Fitting an antibody to a mixed aromatic and charged site on a DUF1488 protein

A site that mixes aromatic rings with charged side chains poses a double problem: a binder must cover the rings while supplying partners for any polar groups it takes away from water. The target here, a DUF1488 family protein from Lichenihabitantaceae, presents such a surface, largely on loops. The binder is an antibody Fv. All structures and binding effects below are computed predictions, not laboratory measurements.

Target sequence: MPLTHIDEPGEVDAFGVRFTMEERGHRVRCHVFRSAITATADRRAASDADLLEMFQACRGVLERHASSLYDAGHRNPWIEAIVIRT

Starting Fv: VH: QVQLVQSGAEVKKPGASVKVSCKASGYTFDDPMMNWVRQATGQGLEWMGGMFIRYGETGYAQKFQGRVTMTTNTAISTAYMELSSLRSEDTAVYYCVRSEIDRYEDQYSRRFDPWGQGTLVTVSS VL: QSVLTQPPSASGTPGQRVTISCSGSSSNIGSYGASWYQQLPGTAPKLLIYSNNKRPSGVPDRFSGSKSGTSASLAIGGLQSEDEADYYCAAPDDRDSLHEVFGGGTRLTVL

In silico complex, binder last:
Amino acid sequence: MPLTHIDEPGEVDAFGVRFTMEERGHRVRCHVFRSAITATADRRAASDADLLEMFQACRGVLERHASSLYDAGHRNPWIEAIVIRT
Amino acid sequence: QVQLVQSGAEVKKPGASVKVSCKASGYTFDDPMMNWVRQATGQGLEWMGGMFIRYGETGYAQKFQGRVTMTTNTAISTAYMELSSLRSEDTAVYYCVRSEIDRYEDQYSRRFDPWGQGTLVTVSS
Amino acid sequence: QSVLTQPPSASGTPGQRVTISCSGSSSNIGSYGASWYQQLPGTAPKLLIYSNNKRPSGVPDRFSGSKSGTSASLAIGGLQSEDEADYYCAAPDDRDSLHEVFGGGTRLTVL
């Protein structure tokens, strides 16, 4: 079952951004590494606030990757830079 | 078969720095998180920070922010923890510990396994 | 002090079932899987339970874990003298870099 978007902000931590998606009302925690965000946006973040802005700008692409990981059996997807580059 | 072997005990004076090493064998070094946890004598466990080694993604506990640096040398499968501006309350056994992210369960969790044997760092005047 | 609260001690007699509690909050146990560690005197901790209720290979099935709301629980059935140790709960915490937080530990005595 693919994940669908929830209109809730992501949260920055030391590793990247945490965000929530859903499957038929079931909430799924997703994570994206900083390096995956910078690879998708093709630039470095100047700050945590900038990283969150970059995440929100790339969110559609990152959410599709999270959904693909979920379809592959992950139940709390973590998006790595290598997934973006391949 | 998976092992973490740490460097030997250290005795330091207040204000100095210590760097503890942790050599891994028996698994792919760059896949799991490497973490550092300390335990003062007769006290509980305290997480200091961890690193996703493949990407250099590092998180430090706020208490240690500015005093701790965690690095790796992947060519020799070794992680390092350096703690600066040592105080007497930093006297503890320091453990390196691998963790995995359980990506296939509904709730994210860490499992700390295996642990290194521990490195006693004593800070005394 | 400890973000996760455990009783400082517990006791039982051989063959009994003992339960050790771990009280957290919505930022840790309420949102993430709990784990439990056994520490025998003079040794490094050993993983007993991860993801609330899963046992790694080699841990006897008399050890079990559960979670309700923001609290986790470790149960030890068929208590044996070698179970005398310190027990720690742990979980990730939202508040600080997915900081792993530990309970203060419970010293189990087998009478």

Heavy and light chain residues carry the prefixes H: and L:, and are numbered sequentially along each chain. Unprefixed residues belong to the target.

Initially, H:F52 lies against F15, F33 and W78, and H:E57 hydrogen-bonds to S35. CDR-H3 follows the loop from G73 to W78, with H:R103 forming a salt bridge to E80, while L:D94 pairs with R18 and R29. This design is the current lead. Each variant is built on the current lead and compared with it, and mutations carry forward only when a variant replaces it.

Per the model, H:E57M with H:R103M probably lowers affinity sharply. The CDR-H2 glutamate touches F33 and hydrogen-bonds to S35, while the arginine rests against H74 and W78 and pairs with E80. Methionine can replace neither polar side chain's bonding, and the variant finds no reliable binding position.

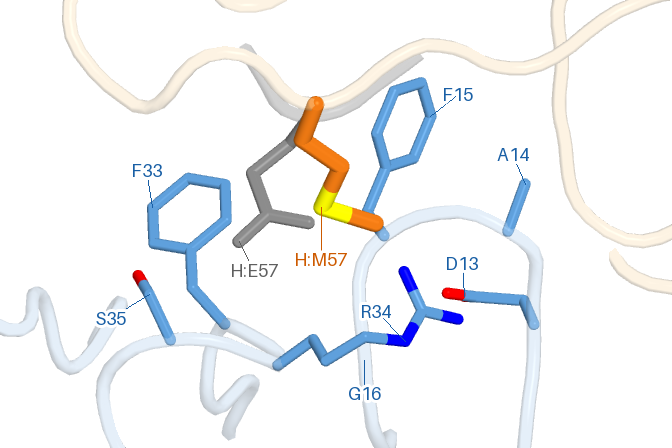
H:E57M laid onto the earlier design's pose near F33, R34 and S35, with the old side chain gray, the new one orange and target residues blue. Dashes in these pictures mark polar contacts in a single prediction; the text follows the consensus of the predictions, so the two can differ.

For H:E57I alone, the predicted binding outlook is strongly negative. Again the model cannot place the binder with confidence, even with H:R103 intact. Isoleucine could in principle pack against F33, so the result suggests that S35 needs a polar partner here.

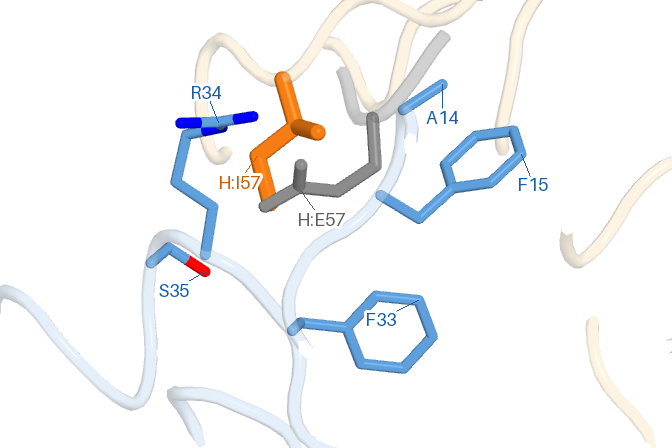
H:E57I beside F33, R34 and S35.

The variant combining H:Y104F and H:D106Q is, as modelled, seemingly a weaker binder. Phenylalanine keeps tyrosine's contacts with G73 and H74, and glutamine only grazes R75 and N76. However, the backbone of H:D102 and H:E105 stops bonding to N76, and H:F52 leaves W78. CDR-H3 may sit less well, though either mutation could be responsible.

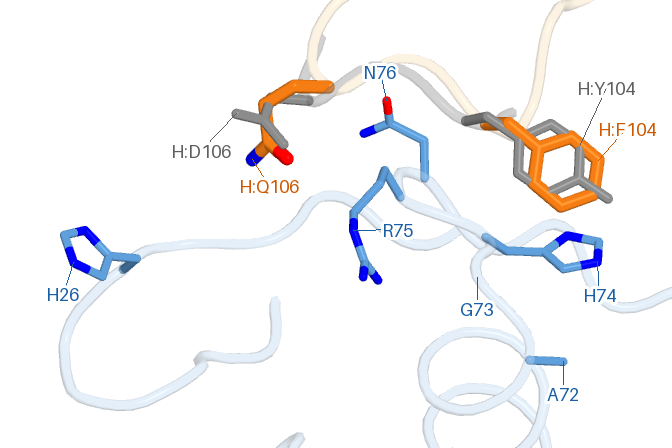
H:Y104F and H:D106Q near G73, H74, R75 and N76.

The model suggests that H:D106E probably leaves affinity about the same. Aspartate only brushes R75, and glutamate brushes R75 and N76. Although L:S31 loses its hydrogen bond to R29, this peripheral position seems to tolerate a longer side chain of the same charge.

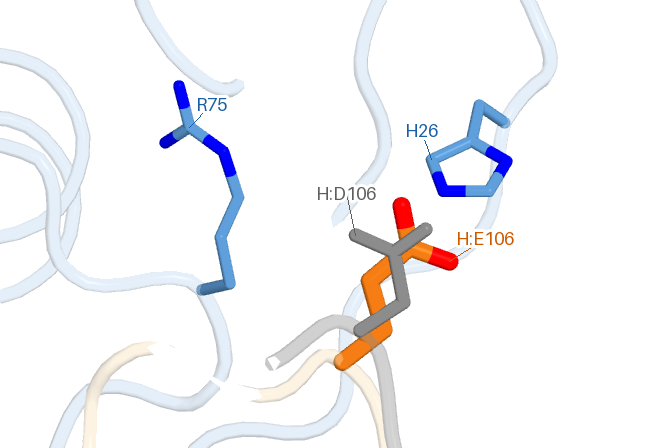
H:D106E near H26 and R75.

With H:Y104I and L:L98P, the predicted outlook for binding is negative. Isoleucine retains H74 but loses G73, and proline trades leucine's contacts with D13 and R18 for one with W78. Backbone hydrogen bonds from H:D102 and H:R103 to the R75–N76 stretch also vanish. Both replacements restrict backbone shape, which may disturb their loops.

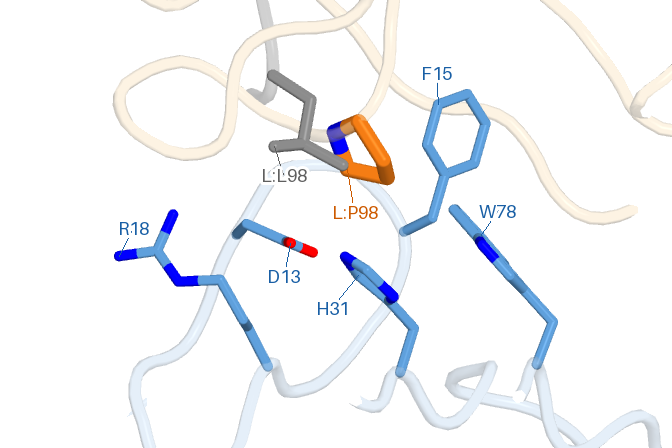
L:L98P among D13, F15, R18 and W78.

Modelled with the target, the variant carrying H:I101F and L:H99Y appears to be a stronger binder. Phenylalanine takes over isoleucine's contact with W78, and tyrosine reaches F15, where histidine had no lasting contact. The CDR-H3 bonds to N76 give way to one from H:Q107, and H:Y108 engages H31. Ring-against-ring packing plausibly explains the gain, though the mutations share the credit. This variant becomes the current lead.

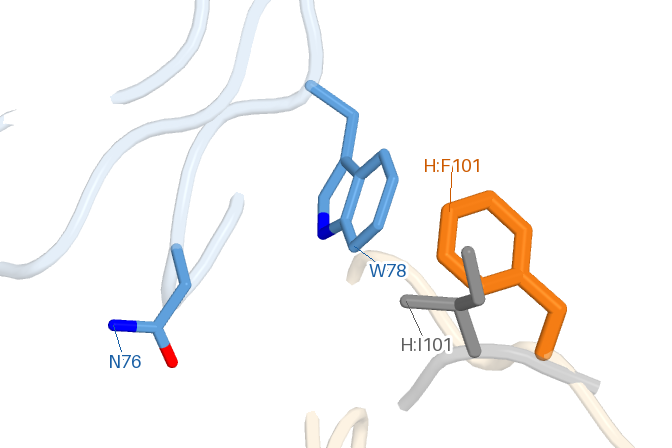
H:I101F beside N76 and W78.

According to the model, L:S31D probably boosts affinity. In the current lead, this CDR-L1 serine no longer holds R29 steadily. Aspartate bonds to R29 through its own backbone, and L:Y32 settles against the arginine, although H:Q107 and H:Y108 lose their new contacts. No salt bridge appears at L:D31, but negative charge near an arginine may still help. The mutation joins the current lead.

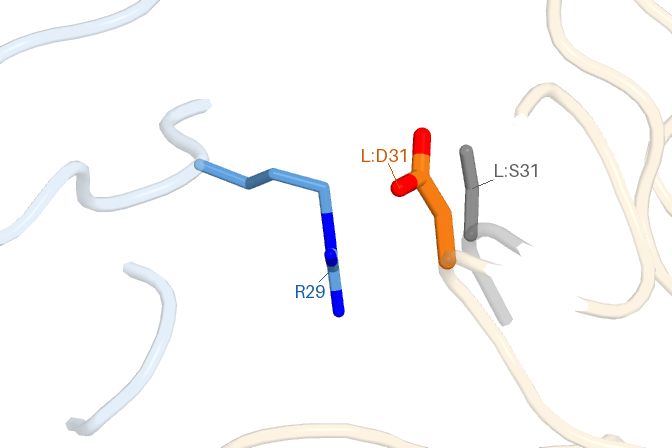
L:S31D beside R29.

The computed binding outlook for H:F52I with L:Y32A is strongly negative. Phenylalanine spans F15, F33 and W78, whereas isoleucine reaches only F33. Alanine gives up tyrosine's contact with R29, and the backbone bond from L:D94 to R18 goes too. New contacts with A14 and H31 apparently cannot compensate for the missing rings.

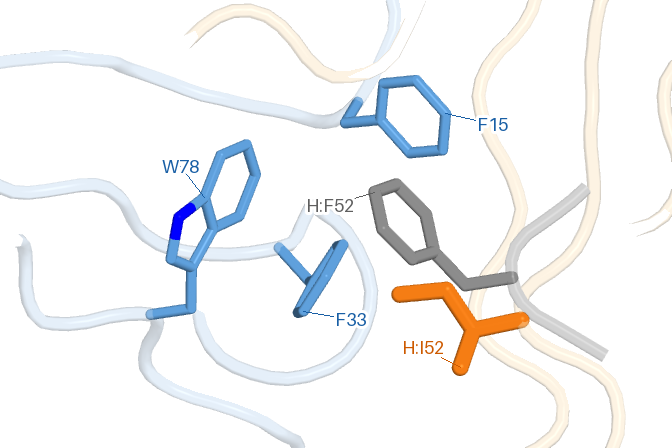
H:F52I among F15, F33 and W78.

In the modelled complex, the variant with H:F101L and L:D31N seems a weaker binder. Leucine still meets W78, but asparagine only skims R29, and L:Y32 loses its packing there. H:F52 also parts from W78. The variant removes both the ring and the charge just introduced, so their separate costs remain unknown.

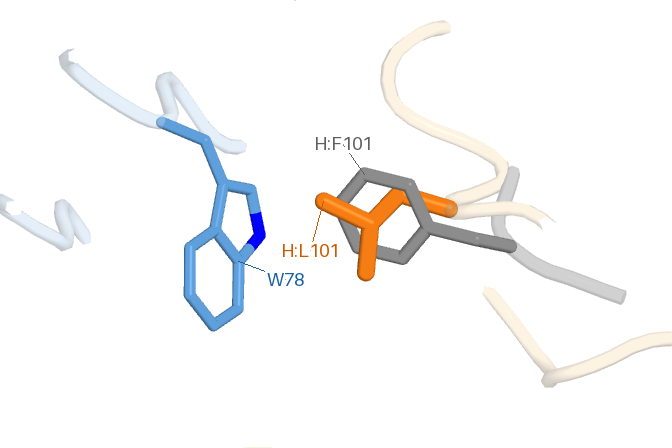
H:F101L beside W78.

Per the model, H:R110Q probably lowers affinity. Neither side chain has a persistent target contact, yet H:F52 leaves W78 and L:D94 loses its salt bridge to R18, while the CDR-H3 backbone gains bonds to N76. The arginine may help organize the binder's loops indirectly.

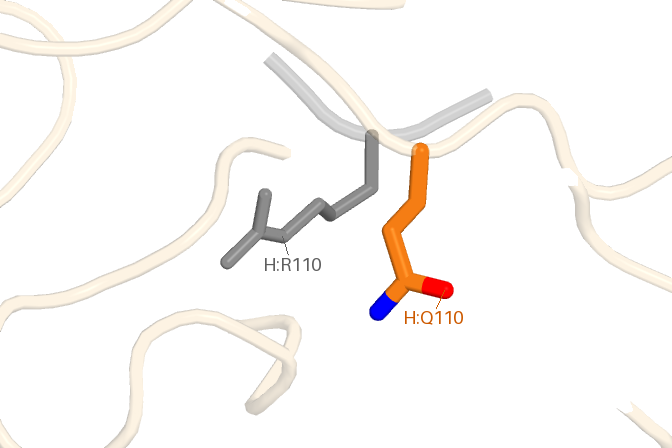
H:R110Q, with no target residue close enough to draw.

For H:Y104W, the predicted binding outlook is negative. Tryptophan lies against G73 and H74 just as tyrosine does, so the contacts do not explain the decline. A larger ring finds no additional partner here.

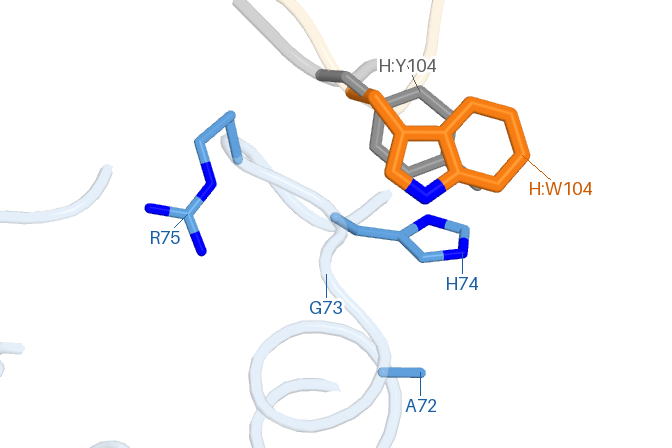
H:Y104W beside A72, G73, H74 and R75.

The H:G50E variant, as modelled, is seemingly a much weaker binder. This CDR-H2 glycine sits just at the edge of F15, and with glutamate no dependable pose emerges. Glycine probably leaves room for the target's ring, whereas glutamate forces bulk and charge into a nonpolar space.

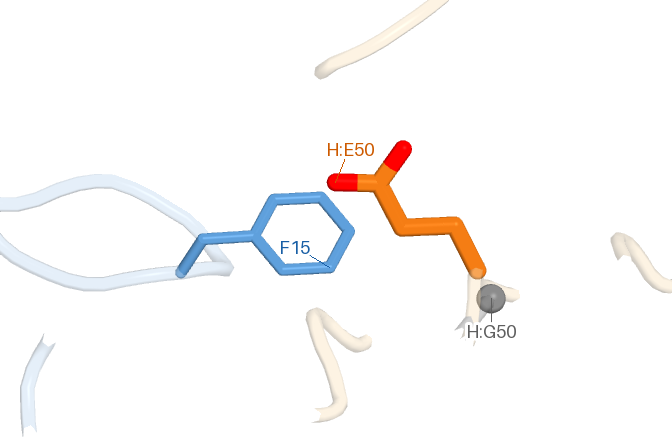
H:G50E laid onto the earlier design's pose beside F15.

The model indicates that H:G59F probably reduces affinity greatly. Glycine lightly touches A14 and F15, but phenylalanine makes no stable contact and the binder shifts. H:M33 and H:F52 lose F15, and the framework residue H:W47 loses A14. The added ring probably obstructs the close approach of this target loop.

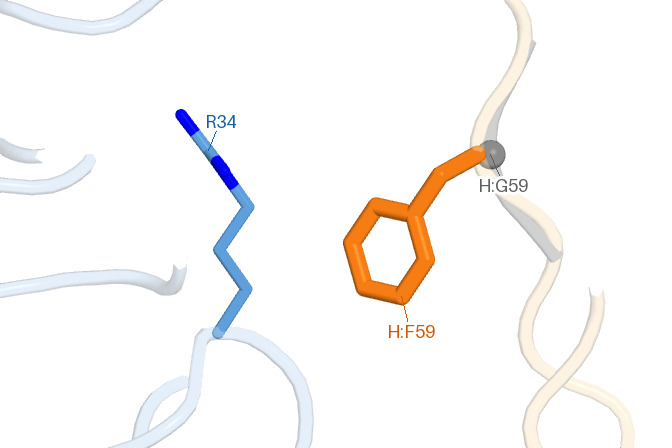
H:G59F near R34, with the old binder laid onto the new pose.

With H:E57D and L:R95S, the predicted outlook for binding is positive. Aspartate preserves the F33 contact and the S35 hydrogen bond, and H:Y55 now reaches I82. Neither residue at L:95 steadily touches the target. Unlike methionine or isoleucine, aspartate keeps the carboxylate, and its shorter reach may allow a closer fit. Removing positive charge beside L:D94 may also suit the target's arginines. Both mutations enter the current lead, their contributions unresolved.

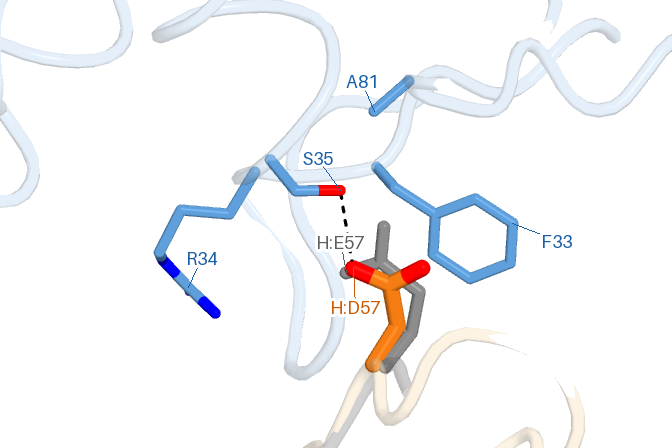
H:E57D near F33, R34, S35 and A81.

Modelled in complex, the variant with H:Q107E and L:A34V appears to bind far more weakly. In the current lead, glutamine rests against N76, bonds to it through the backbone and hydrogen-bonds to W78. Glutamate merely grazes N76, perhaps because a charge is costly in so close a contact. Neither residue at L:34 holds the target, but valine could crowd the binder internally.

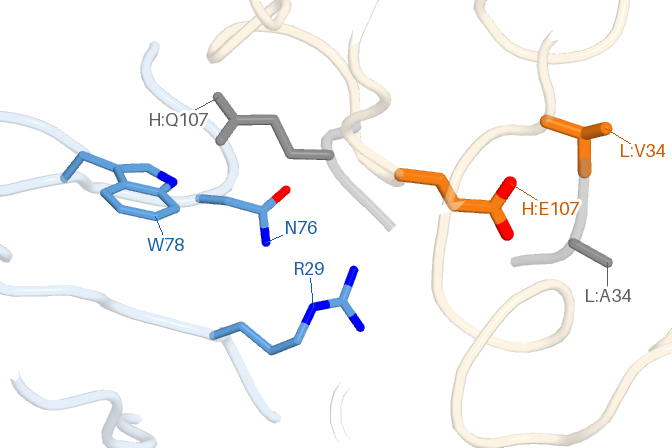
H:Q107E and L:A34V with R29, N76 and W78.

Per the model, H:P32Y with H:R110E probably lowers affinity severely. Neither position has a sustained target contact before or after, yet H:W47, H:F52 and H:Y55 lose A14, W78 and E80, respectively. Replacing a CDR-H1 proline and reversing a CDR-H3 charge could each reshape the binding surface.

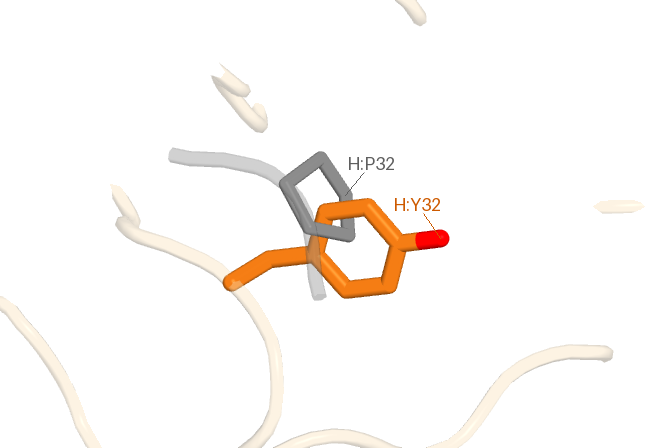
H:P32Y, with no target residue close enough to draw.

The computed binding outlook for L:E100S is negative. Neither side chain engages the target steadily, but H:F52 loses W78, H:Q107 loses its backbone bond to N76, and the bonds to H74 and R75 rearrange. The effect seems indirect, and the contacts do not reveal its route.

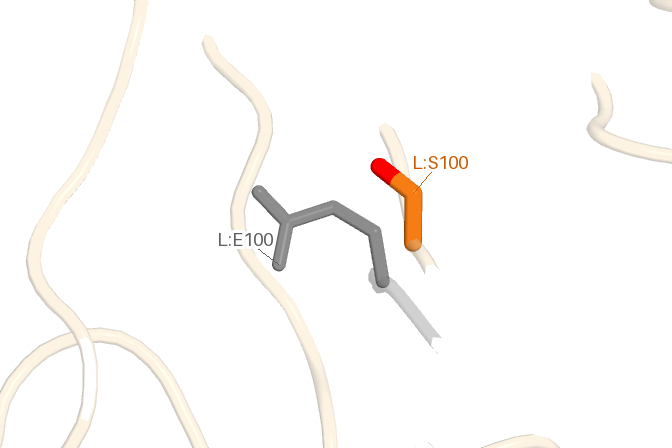
L:E100S, with no target residue close enough to draw.

The best design overall therefore carries H:E57D, H:I101F, L:S31D, L:R95S and L:H99Y. It is predicted to bind far better than the starting Fv, with a confidently modelled interface.

Final Fv: VH: QVQLVQSGAEVKKPGASVKVSCKASGYTFDDPMMNWVRQATGQGLEWMGGMFIRYGDTGYAQKFQGRVTMTTNTAISTAYMELSSLRSEDTAVYYCVRSEFDRYEDQYSRRFDPWGQGTLVTVSS VL: QSVLTQPPSASGTPGQRVTISCSGSSSNIGDYGASWYQQLPGTAPKLLIYSNNKRPSGVPDRFSGSKSGTSASLAIGGLQSEDEADYYCAAPDDSDSLYEVFGGGTRLTVL

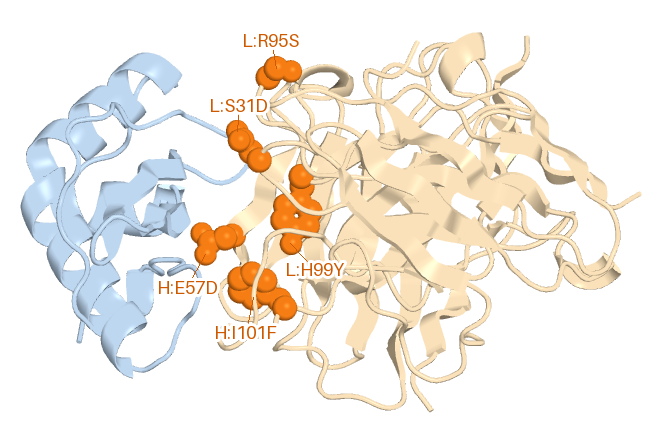
The whole final complex, with the target pale blue, the binder pale orange and side chains that differ from the start as orange spheres.

The predictions favor an aromatic core: H:F52 across F15, F33 and W78, H:F101 against W78, and L:Y99 joining H:M33 and H:W47 around F15. They also favor glycine at H:50 and H:59, which appears to leave that ring room.

Around this core, the favored design places an acid at H:57 for S35, arginine at H:103 for E80, tyrosine at H:104 against G73 and H74, and neutral glutamine at H:107 for N76 and W78. The light chain meets R29 with L:D31 and L:Y32, and R18 with L:D94. Several of these preferences rest on paired mutations or contacts alone. The predictions argue against a nonpolar residue at H:57, tryptophan at H:104, filling the glycine positions, and casually replacing H:R110 or L:E100, which seem to matter without holding the target themselves.